Q: The target is a ChrR-like cupin domain-containing protein from Agaricomycotina, possibly just one domain of it: MPKPQTEFQDSAAIPAAYITPADPASTGHTTIRVLSRDPETGDQTAILHHPPGAEWGEAGGVTHVYYEECVILKGRIYDKSLGKWFGPGNFCCRNPGMVHGPYMSDEKEGCEEIAYIRYPPKA

The starting binder is a nanobody: EVQLVESGGGLVQPGGSLRLSCAASGGTSSSYQMGWFRQAPGKEREFVAAIDTKIERAAYADSVKGRFTISADNSKNTAYLQMNSLKPEDTAVYYCAKLNGYNSNDWGQGTLVTVSS

This is the structural model for those sequences.
Amino acid sequence: MPKPQTEFQDSAAIPAAYITPADPASTGHTTIRVLSRDPETGDQTAILHHPPGAEWGEAGGVTHVYYEECVILKGRIYDKSLGKWFGPGNFCCRNPGMVHGPYMSDEKEGCEEIAYIRYPPKA
Amino acid sequence: EVQLVESGGGLVQPGGSLRLSCAASGGTSSSYQMGWFRQAPGKEREFVAAIDTKIERAAYADSVKGRFTISADNSKNTAYLQMNSLKPEDTAVYYCAKLNGYNSNDWGQGTLVTVSS
């Protein structure tokens, strides 16, 4: 039921994985480092990395079945629907089904955010 | 490119039931998440329900919770929305979507549901 217990460790040591589209000619735009995960629920805490100059969500935005809370750690993200950049310390809270984005990351620094993902009850 | 085709819409009396289907075909998508949205005349498109078929988790808008049930049949690449106890305010065009995580969603063309006496 709960996430496995763990002590302090460097999140940079956790391997990153790609979560962007399966276009083999692209290196993928966003990677994820899963810091903790509940294997029964799928709930997780993760660091997301958007590389410099990335864009995503273009054809109708992004949405998820899960609850998502994020805090920006480094760089910044441009929300094209809000017309504004958001840098470190900015946060969001999204319920399932909320359509959001499209987005662009900083041209030099990209954007890094910590995400807390919680899934709804079993169907 | 994934193609989504909704079906099952129609005219039904208040208190009645309908079952919508969304058949997915073509393209390559690794997403296990399917959703239903609806848009009534003069209103913005709103979330109805979504399911992750891999971990079997579903979310519902408060307005439909307890009345609608989302499900999927992975062998048929089809998602379903069972709509019970329908009310006139459920009248809308219902859209199926494939929820692609950090990528854009894929959308169907919609199916009309009309609830009136």
């Amino acid at each position: 039921m709960p996430k496995p217990q763990t002590e302090f460790q460097d999140s940079a040591a956790i391997p990153a994985a790609y979560i962007t589209p399966a276009d083999p000619a692209s290196t993928g735009h966003t990677t994820i480092r899963v810091l903790s995960r509940d294997p029964e629920t799928g709930d997780q805490t993760a660091i997301l990395h958007h590389p410099p100059g990335a864009e995503w969500g273009e054809a109708g935005g992004v949405t998820h079945v899960y609850y998502e809370e994020c805090v920006i750690l480094k760089g910044r993200i441009y929300d094209k629907s809000l017309g504004k950049w958001f840098g470190p310390g900015n946060f969001c809270c999204r319920n399932p089904g909320m359509v959001h984005g499209p987005y662009m990351s900083d041209e030099k620094e990209g954007c890094e955010e910590i995400a807390y993902i919680r899934y709804p009850p079993k169907a | 490119e994934v193609q989504l085709v909704e079906s099952g819409g129609g005219l039904v009396q208040p208190g009645g039931s309908l079952r919508l289907s969304c058949a997915a075909s073509g393209g390559t998508s690794s997403s296990y998440q399917m959703g239903w949205f609806r848009q009534a005349p003069g209103k913005e498109r709103e979330f109805v329900a979504a399911i992750d078929t891999k971990i079997e988790r579903a979310a519902y808008a408060d307005s439909v919770k307890g009345r609608f049930t989302i499900s999927a049949d992975n062998s048929k690449n089809t998602a379903y929305l069972q709509m019970n106890s329908l009310k006139p305010e459920d009248t809308a065009v219902y859209y199926c979507a494939k929820l692609n995580g950090y990528n854009s969603n894929d959308w169907g063309q919609g199916t009309l549901v009309t609830v009136s006496s």

Where does it sit?

A: Mostly on target loops, including Trp56 to Tyr66, Pro96 to Val99 and the tail from Tyr119 to Ala123. Numbering runs sequentially along each chain, not by an antibody scheme. All structures and changes in binding here are predictions, not measurements.

Q: What is the verdict on I51K, R57K and N105A together?

A: Highly detrimental, by prediction. In the parent sequence, binder Arg57 lies against target Thr41 and the tail, hydrogen-bonding to the target's Pro120 backbone. Lysine may not reproduce that fit, but the mutant has no reliable pose, and no replacement can be singled out.

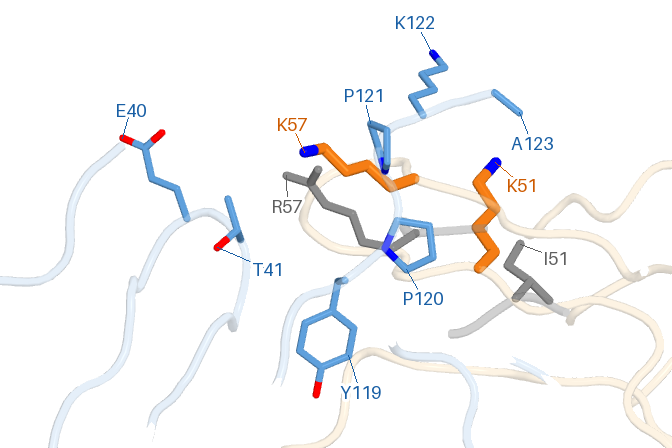
R57K and I51K near target Thr41 and Tyr119 to Ala123, with old side chains gray, new ones orange and target residues blue. Here and below, any dashes link polar atoms that lie close in one sampled model; the text goes by what most predictions agree on, which may be fewer bonds.

Q: Does L99G with G101M and Y102V weaken binding, as my colleague thinks?

A: Yes, predicted binding falls sharply. Binder Met101 gains backbone hydrogen bonds, but Gly99 loses contact with target Thr63, and Val102 cannot make tyrosine's hydrogen bond to target Glu68. The losses may outweigh the gains.

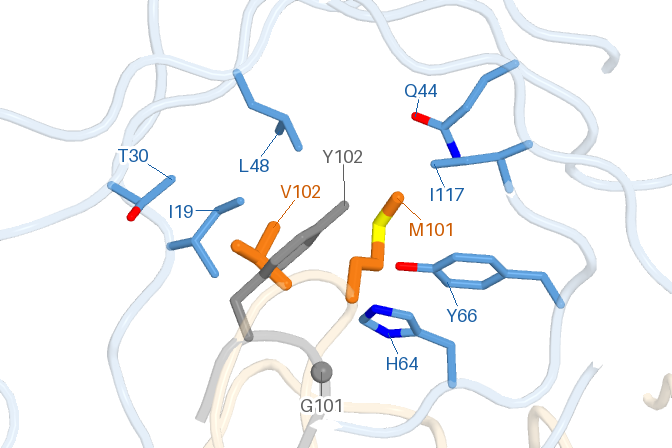
Y102V and G101M near target Ile19, Leu48, His64 and Tyr66.

Q: True or false: D52T binds less well than the parent sequence.

A: True, far less well in the prediction. Binder Asp52, in CDR2, only grazes target Val65 and Tyr119, and the mutant cannot be placed confidently. Such light contacts do not explain the drop.

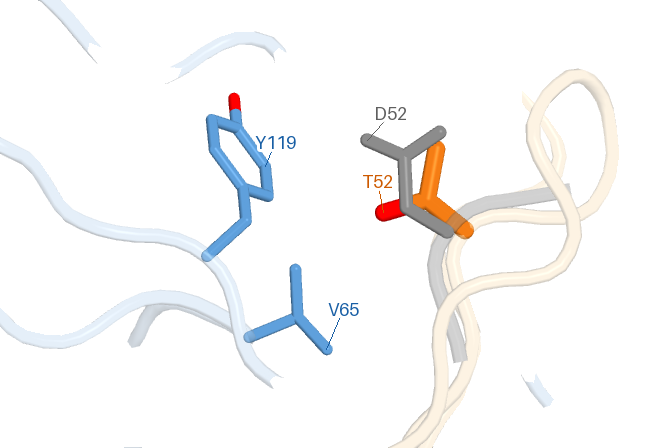
D52T laid onto the parent pose, near target Val65 and Tyr119.

Q: Your verdict on N105Y?

A: Strongly detrimental, as modelled. Binder Asn105, in CDR3, pairs its backbone with that of target Gly61. A bulky ring may not fit there, though no dependable pose shows this.

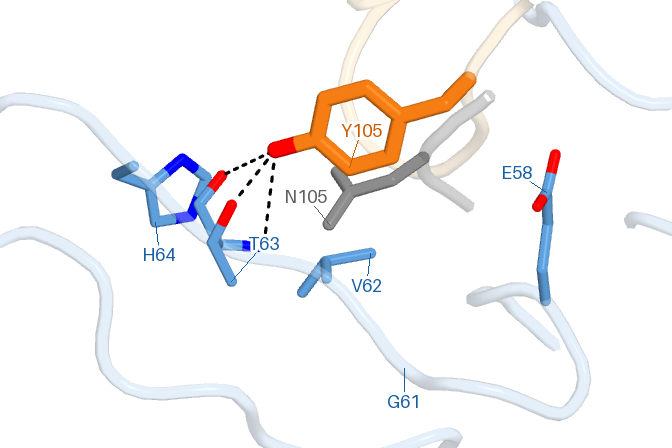
N105Y near target Gly61, Val62 and Thr63.

Q: My colleague expects poorer binding from I51V. Do you agree?

A: No, predicted binding is comparable. Binder Ile51 brushes target Val65 and Ala123, and valine still brushes the former, so little seems at stake. The parent sequence stays.

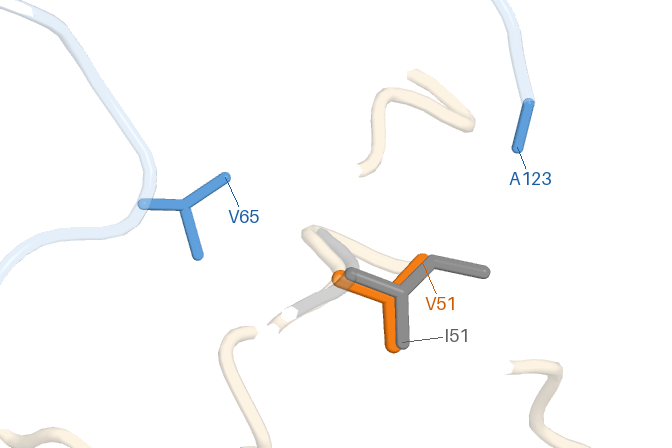
I51V near target Val65 and Ala123.

Q: True or false: combining A50R, I51M and L99I weakens binding.

A: True, and the computed loss is large. Binder Ala50 rests on target Val65, and binder Leu99 on target Thr63. Arginine could crowd alanine's space, but with three replacements and no trustworthy pose, that is conjecture.

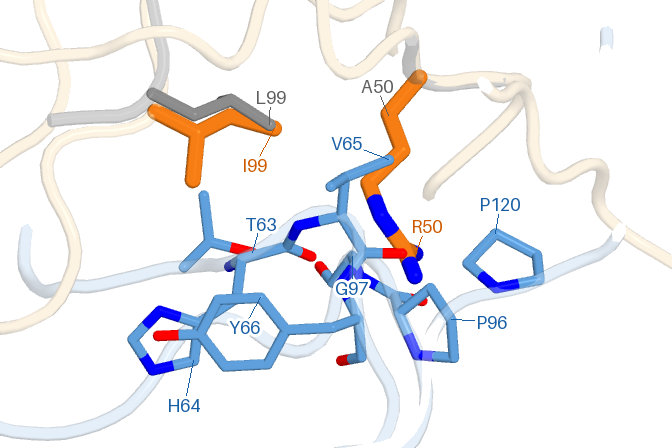
A50R and L99I laid onto the parent pose, near target Thr63 and Val65.

Q: How do you judge A59I, L99I and S104G?

A: Very detrimental to predicted binding, with no clear pose. Binder Ala59 nestles against target Pro96 and Pro120, while binder Ser104 hydrogen-bonds to the target backbone from Gly57 to Ala59. Added bulk or the missing hydroxyl could be responsible.

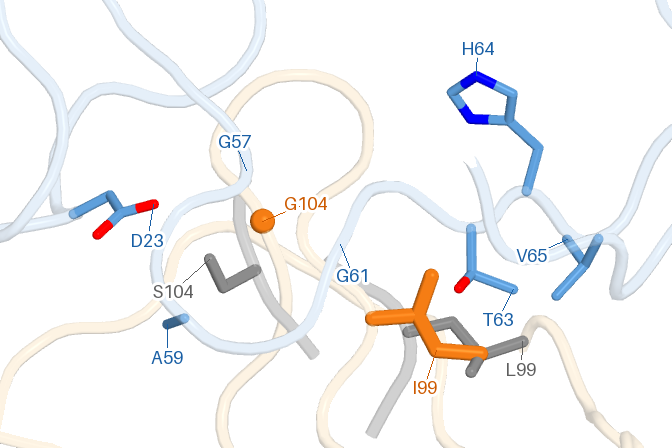
S104G and L99I near target Gly57, Ala59 and Thr63.

Q: Is E56S a poorer binder, as my colleague suspects?

A: No, it is predicted to bind similarly, and is not kept. Binder position 56 bonds backbone to backbone with target Ala123, which serine does just as glutamate does.

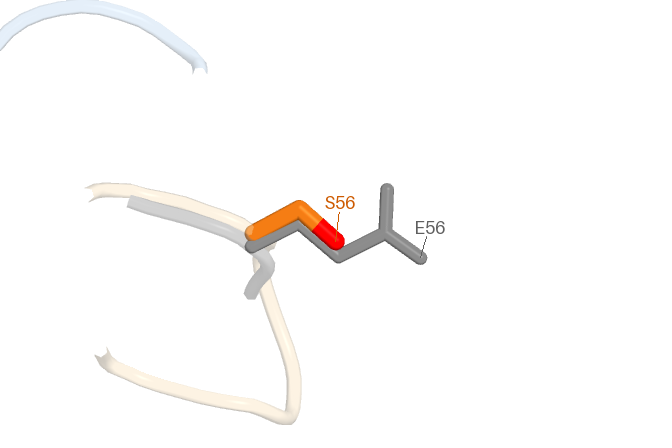
E56S, with no target residue close enough to be drawn.

Q: True or false: I55L falls short of the parent sequence.

A: False; predicted binding improves. Binder Ile55, in CDR2, leans on target Tyr119, whereas leucine also reaches target Thr41 and Gly42. Branching farther from the backbone seems to fit better, even though binder Ser104 loses its hydrogen bond to target Gly57. This mutant becomes the parent sequence.

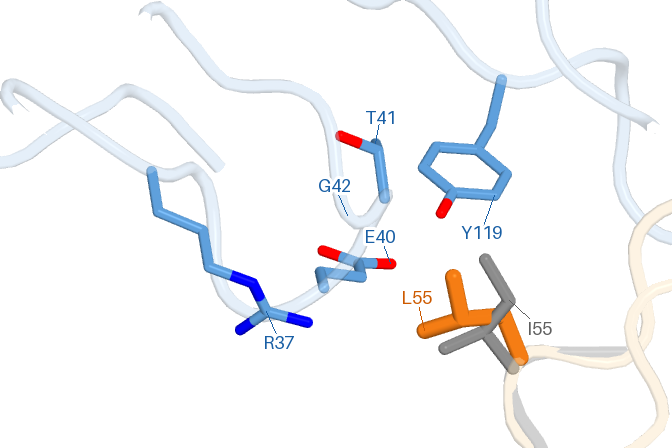
I55L near target Thr41, Gly42 and Tyr119.

Q: What is the verdict on N100S, G101P and N105S?

A: Beneficial, by prediction, and all three join the parent sequence. Binder positions 100 and 101 go from glancing contacts to a backbone bond between Ser100 and target Thr63, and packing of Pro101 against target His64 and Tyr66. Binder position 105 trades a hydrogen bond with target Thr63 for bonds to the target's Gly61 backbone. Proline may also steady CDR3, but the credit cannot be divided.

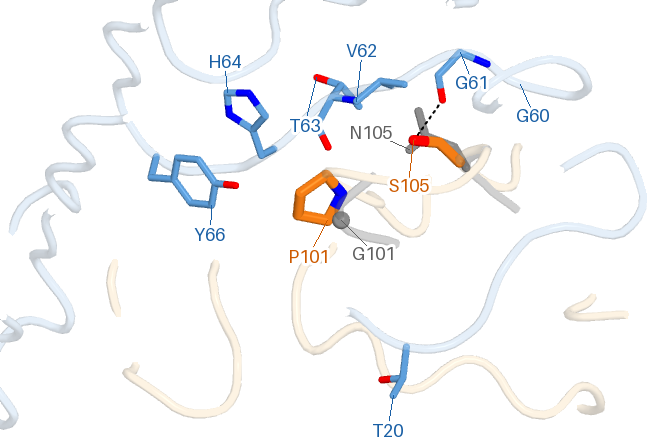
G101P and N105S near target Gly61, His64 and Tyr66.

Q: My colleague thinks D52F binds more poorly. Does it?

A: Yes, much more poorly, as computed. Binder Asp52 now sits against target Tyr119. Phenylalanine touches that residue and target Val65, but binder Leu55 loses its own contact with the tyrosine, suggesting that the ring displaces a useful neighbor.

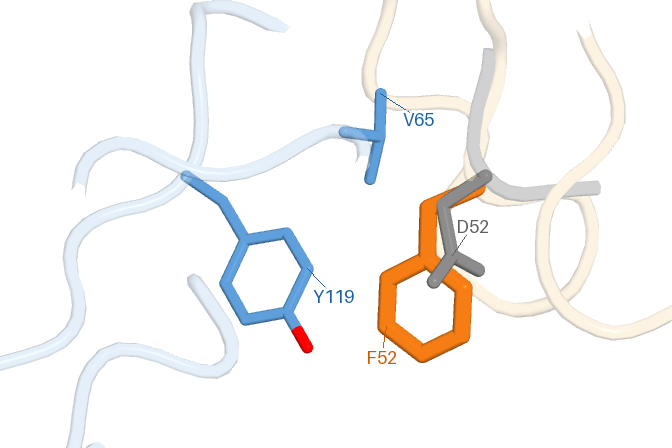
D52F near target Val65 and Tyr119.

Q: True or false: S30T weakens binding.

A: False; modelled binding is about equal. Binder Ser30, in CDR1, skims target Pro21, and threonine skims target Thr20 instead. The parent sequence is unchanged.

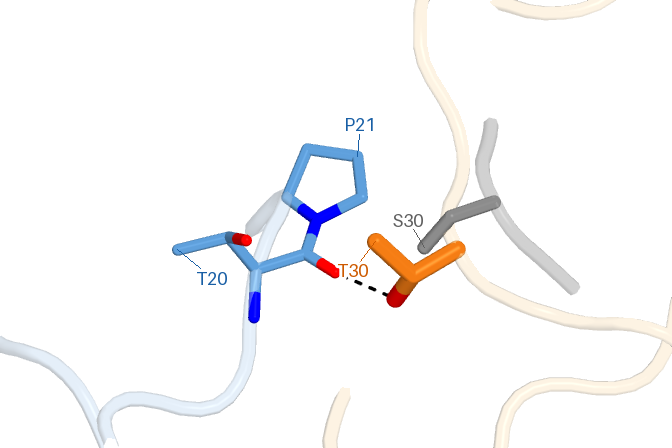
S30T near target Thr20 and Pro21.

Q: Your verdict on R57N, A58S and S100G?

A: Severely detrimental in the prediction, with no settled pose. Binder Arg57 and Ala58 hold the target's tail, and asparagine probably lacks arginine's reach. Glycine might also loosen the binder backbone that meets target Thr63.

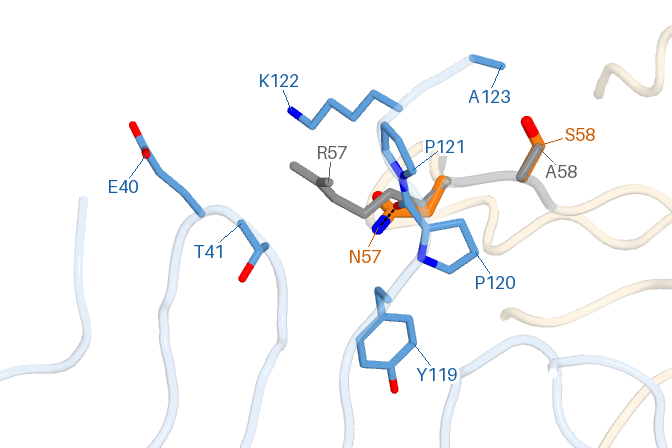
R57N and A58S near target Tyr119 to Ala123.

Q: Would A50R, A58T and S100T together reduce binding, as my colleague believes?

A: Yes, a steep drop is predicted, and the placement is uncertain. Arginine again replaces the binder's small Ala50 beside target Val65. Crowding fits both such mutants, but neither isolates it.

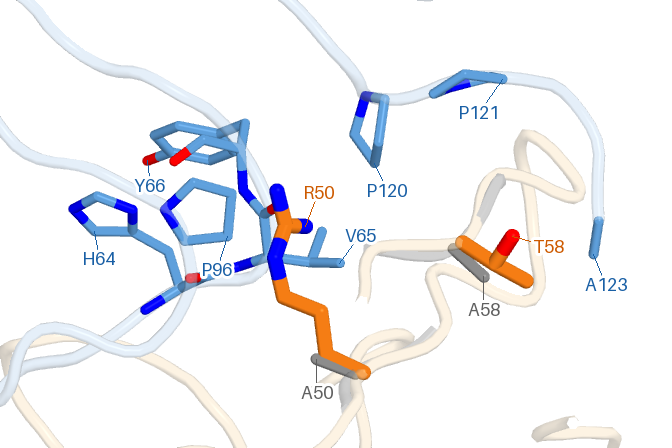
A50R and A58T laid onto the parent pose, near target Val65 and Pro121.

Q: True or false: Q33A, S100T and N103V together bind less well.

A: True, by a wide computed margin. Binder Gln33, in CDR1, contacts target His64 and hydrogen-bonds to the target's Val65 backbone, which alanine's side chain cannot do. Binder Asn103 makes only faint contacts. Without a credible pose, the cause stays open.

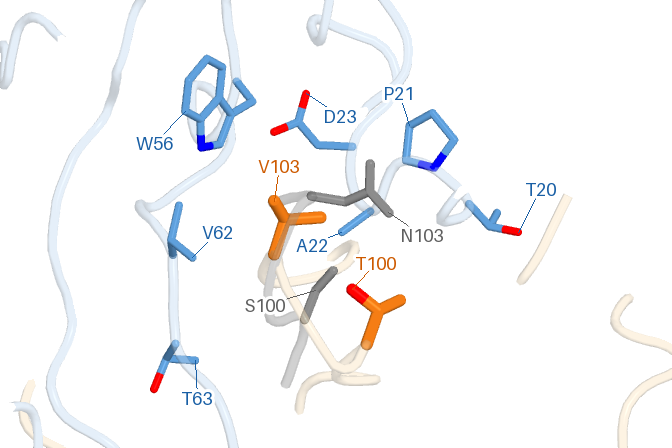
N103V and S100T near target Thr20, Asp23 and Thr63.

Q: How do you judge S30G?

A: Neutral, as predicted, and not carried forward. Either binder residue scarcely meets target Pro21, so, as with threonine, this position appears peripheral.

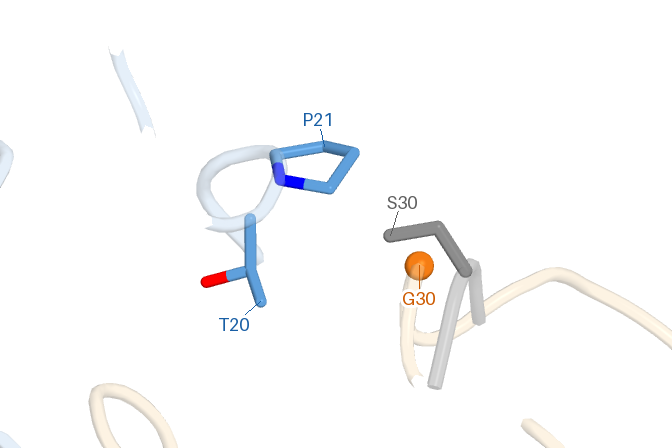
S30G near target Thr20 and Pro21.

Q: My colleague expects weaker binding from D52V, A58Y and L99A. Your opinion?

A: Yes, far weaker in the model, with no convincing pose. Binder Asp52 adjoins target Tyr119, binder Ala58 target Ala123, and binder Leu99 target Thr63 and His64. Tyrosine could crowd the tail while alanine leaves a gap at the loop.

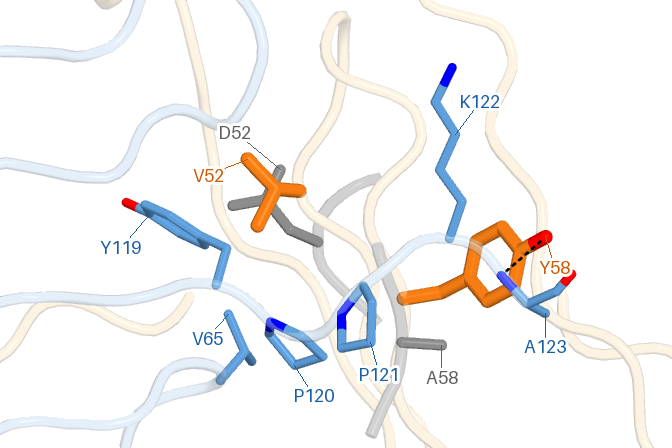
A58Y and D52V near target Val65, Tyr119 and Ala123.

Q: True or false: R57L, A58W and S100E fall short of the parent sequence.

A: True; expected binding is much poorer. Leucine cannot supply binder Arg57's hydrogen bond to target Pro120, and tryptophan may be too large where binder Ala58 pairs with target Pro121. No reliable pose confirms either idea.

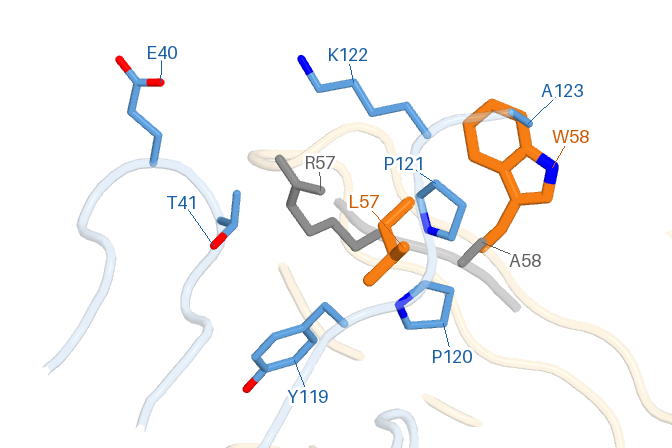
R57L and A58W near target Thr41, Pro120 and Pro121.

Q: Which design comes out best overall?

A: The one carrying I55L, N100S, G101P and N105S, predicted to bind far better than the start, with a confidently modelled interface: EVQLVESGGGLVQPGGSLRLSCAASGGTSSSYQMGWFRQAPGKEREFVAAIDTKLERAAYADSVKGRFTISADNSKNTAYLQMNSLKPEDTAVYYCAKLSPYNSSDWGQGTLVTVSS

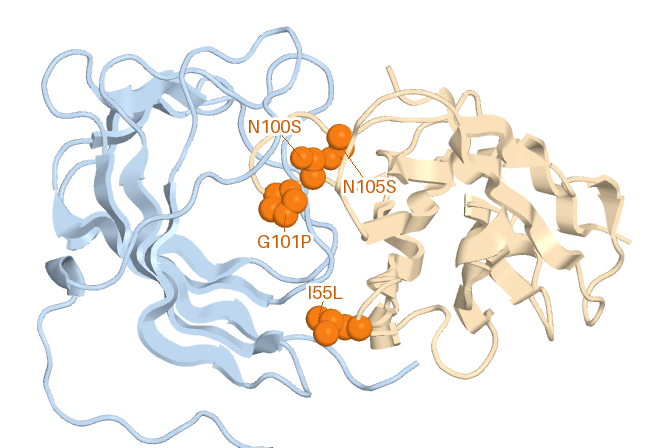
The final complex, target pale blue and binder pale orange, with side chains that differ from the start as orange spheres.

Q: What does this target want from a binder?

A: The predictions favor hydrogen bonds to its loop backbones, supported by close packing. Along the target's tail, that means binder Leu55 against target Tyr119, a long, hydrogen-bonding Arg57, and small Ala58 and Ala59. Along the target's Gly57 to Tyr66 loop, they favor the binder's polar Gln33, small Ala50, nonpolar Leu99 and Pro101, and serines at 100, 104 and 105. Binder Tyr102 bonds to target Glu68, while framework Phe37 and Phe47 cover the target's Pro96 to Val99 patch.

Binder positions 30, 51 and 56 tolerate the modest single replacements tried. The predictions disfavor threonine or phenylalanine at 52 and tyrosine at 105. Less certainly, since the evidence comes from combined replacements, they also argue against enlarging binder Ala50 or Ala58 and against shortening Arg57.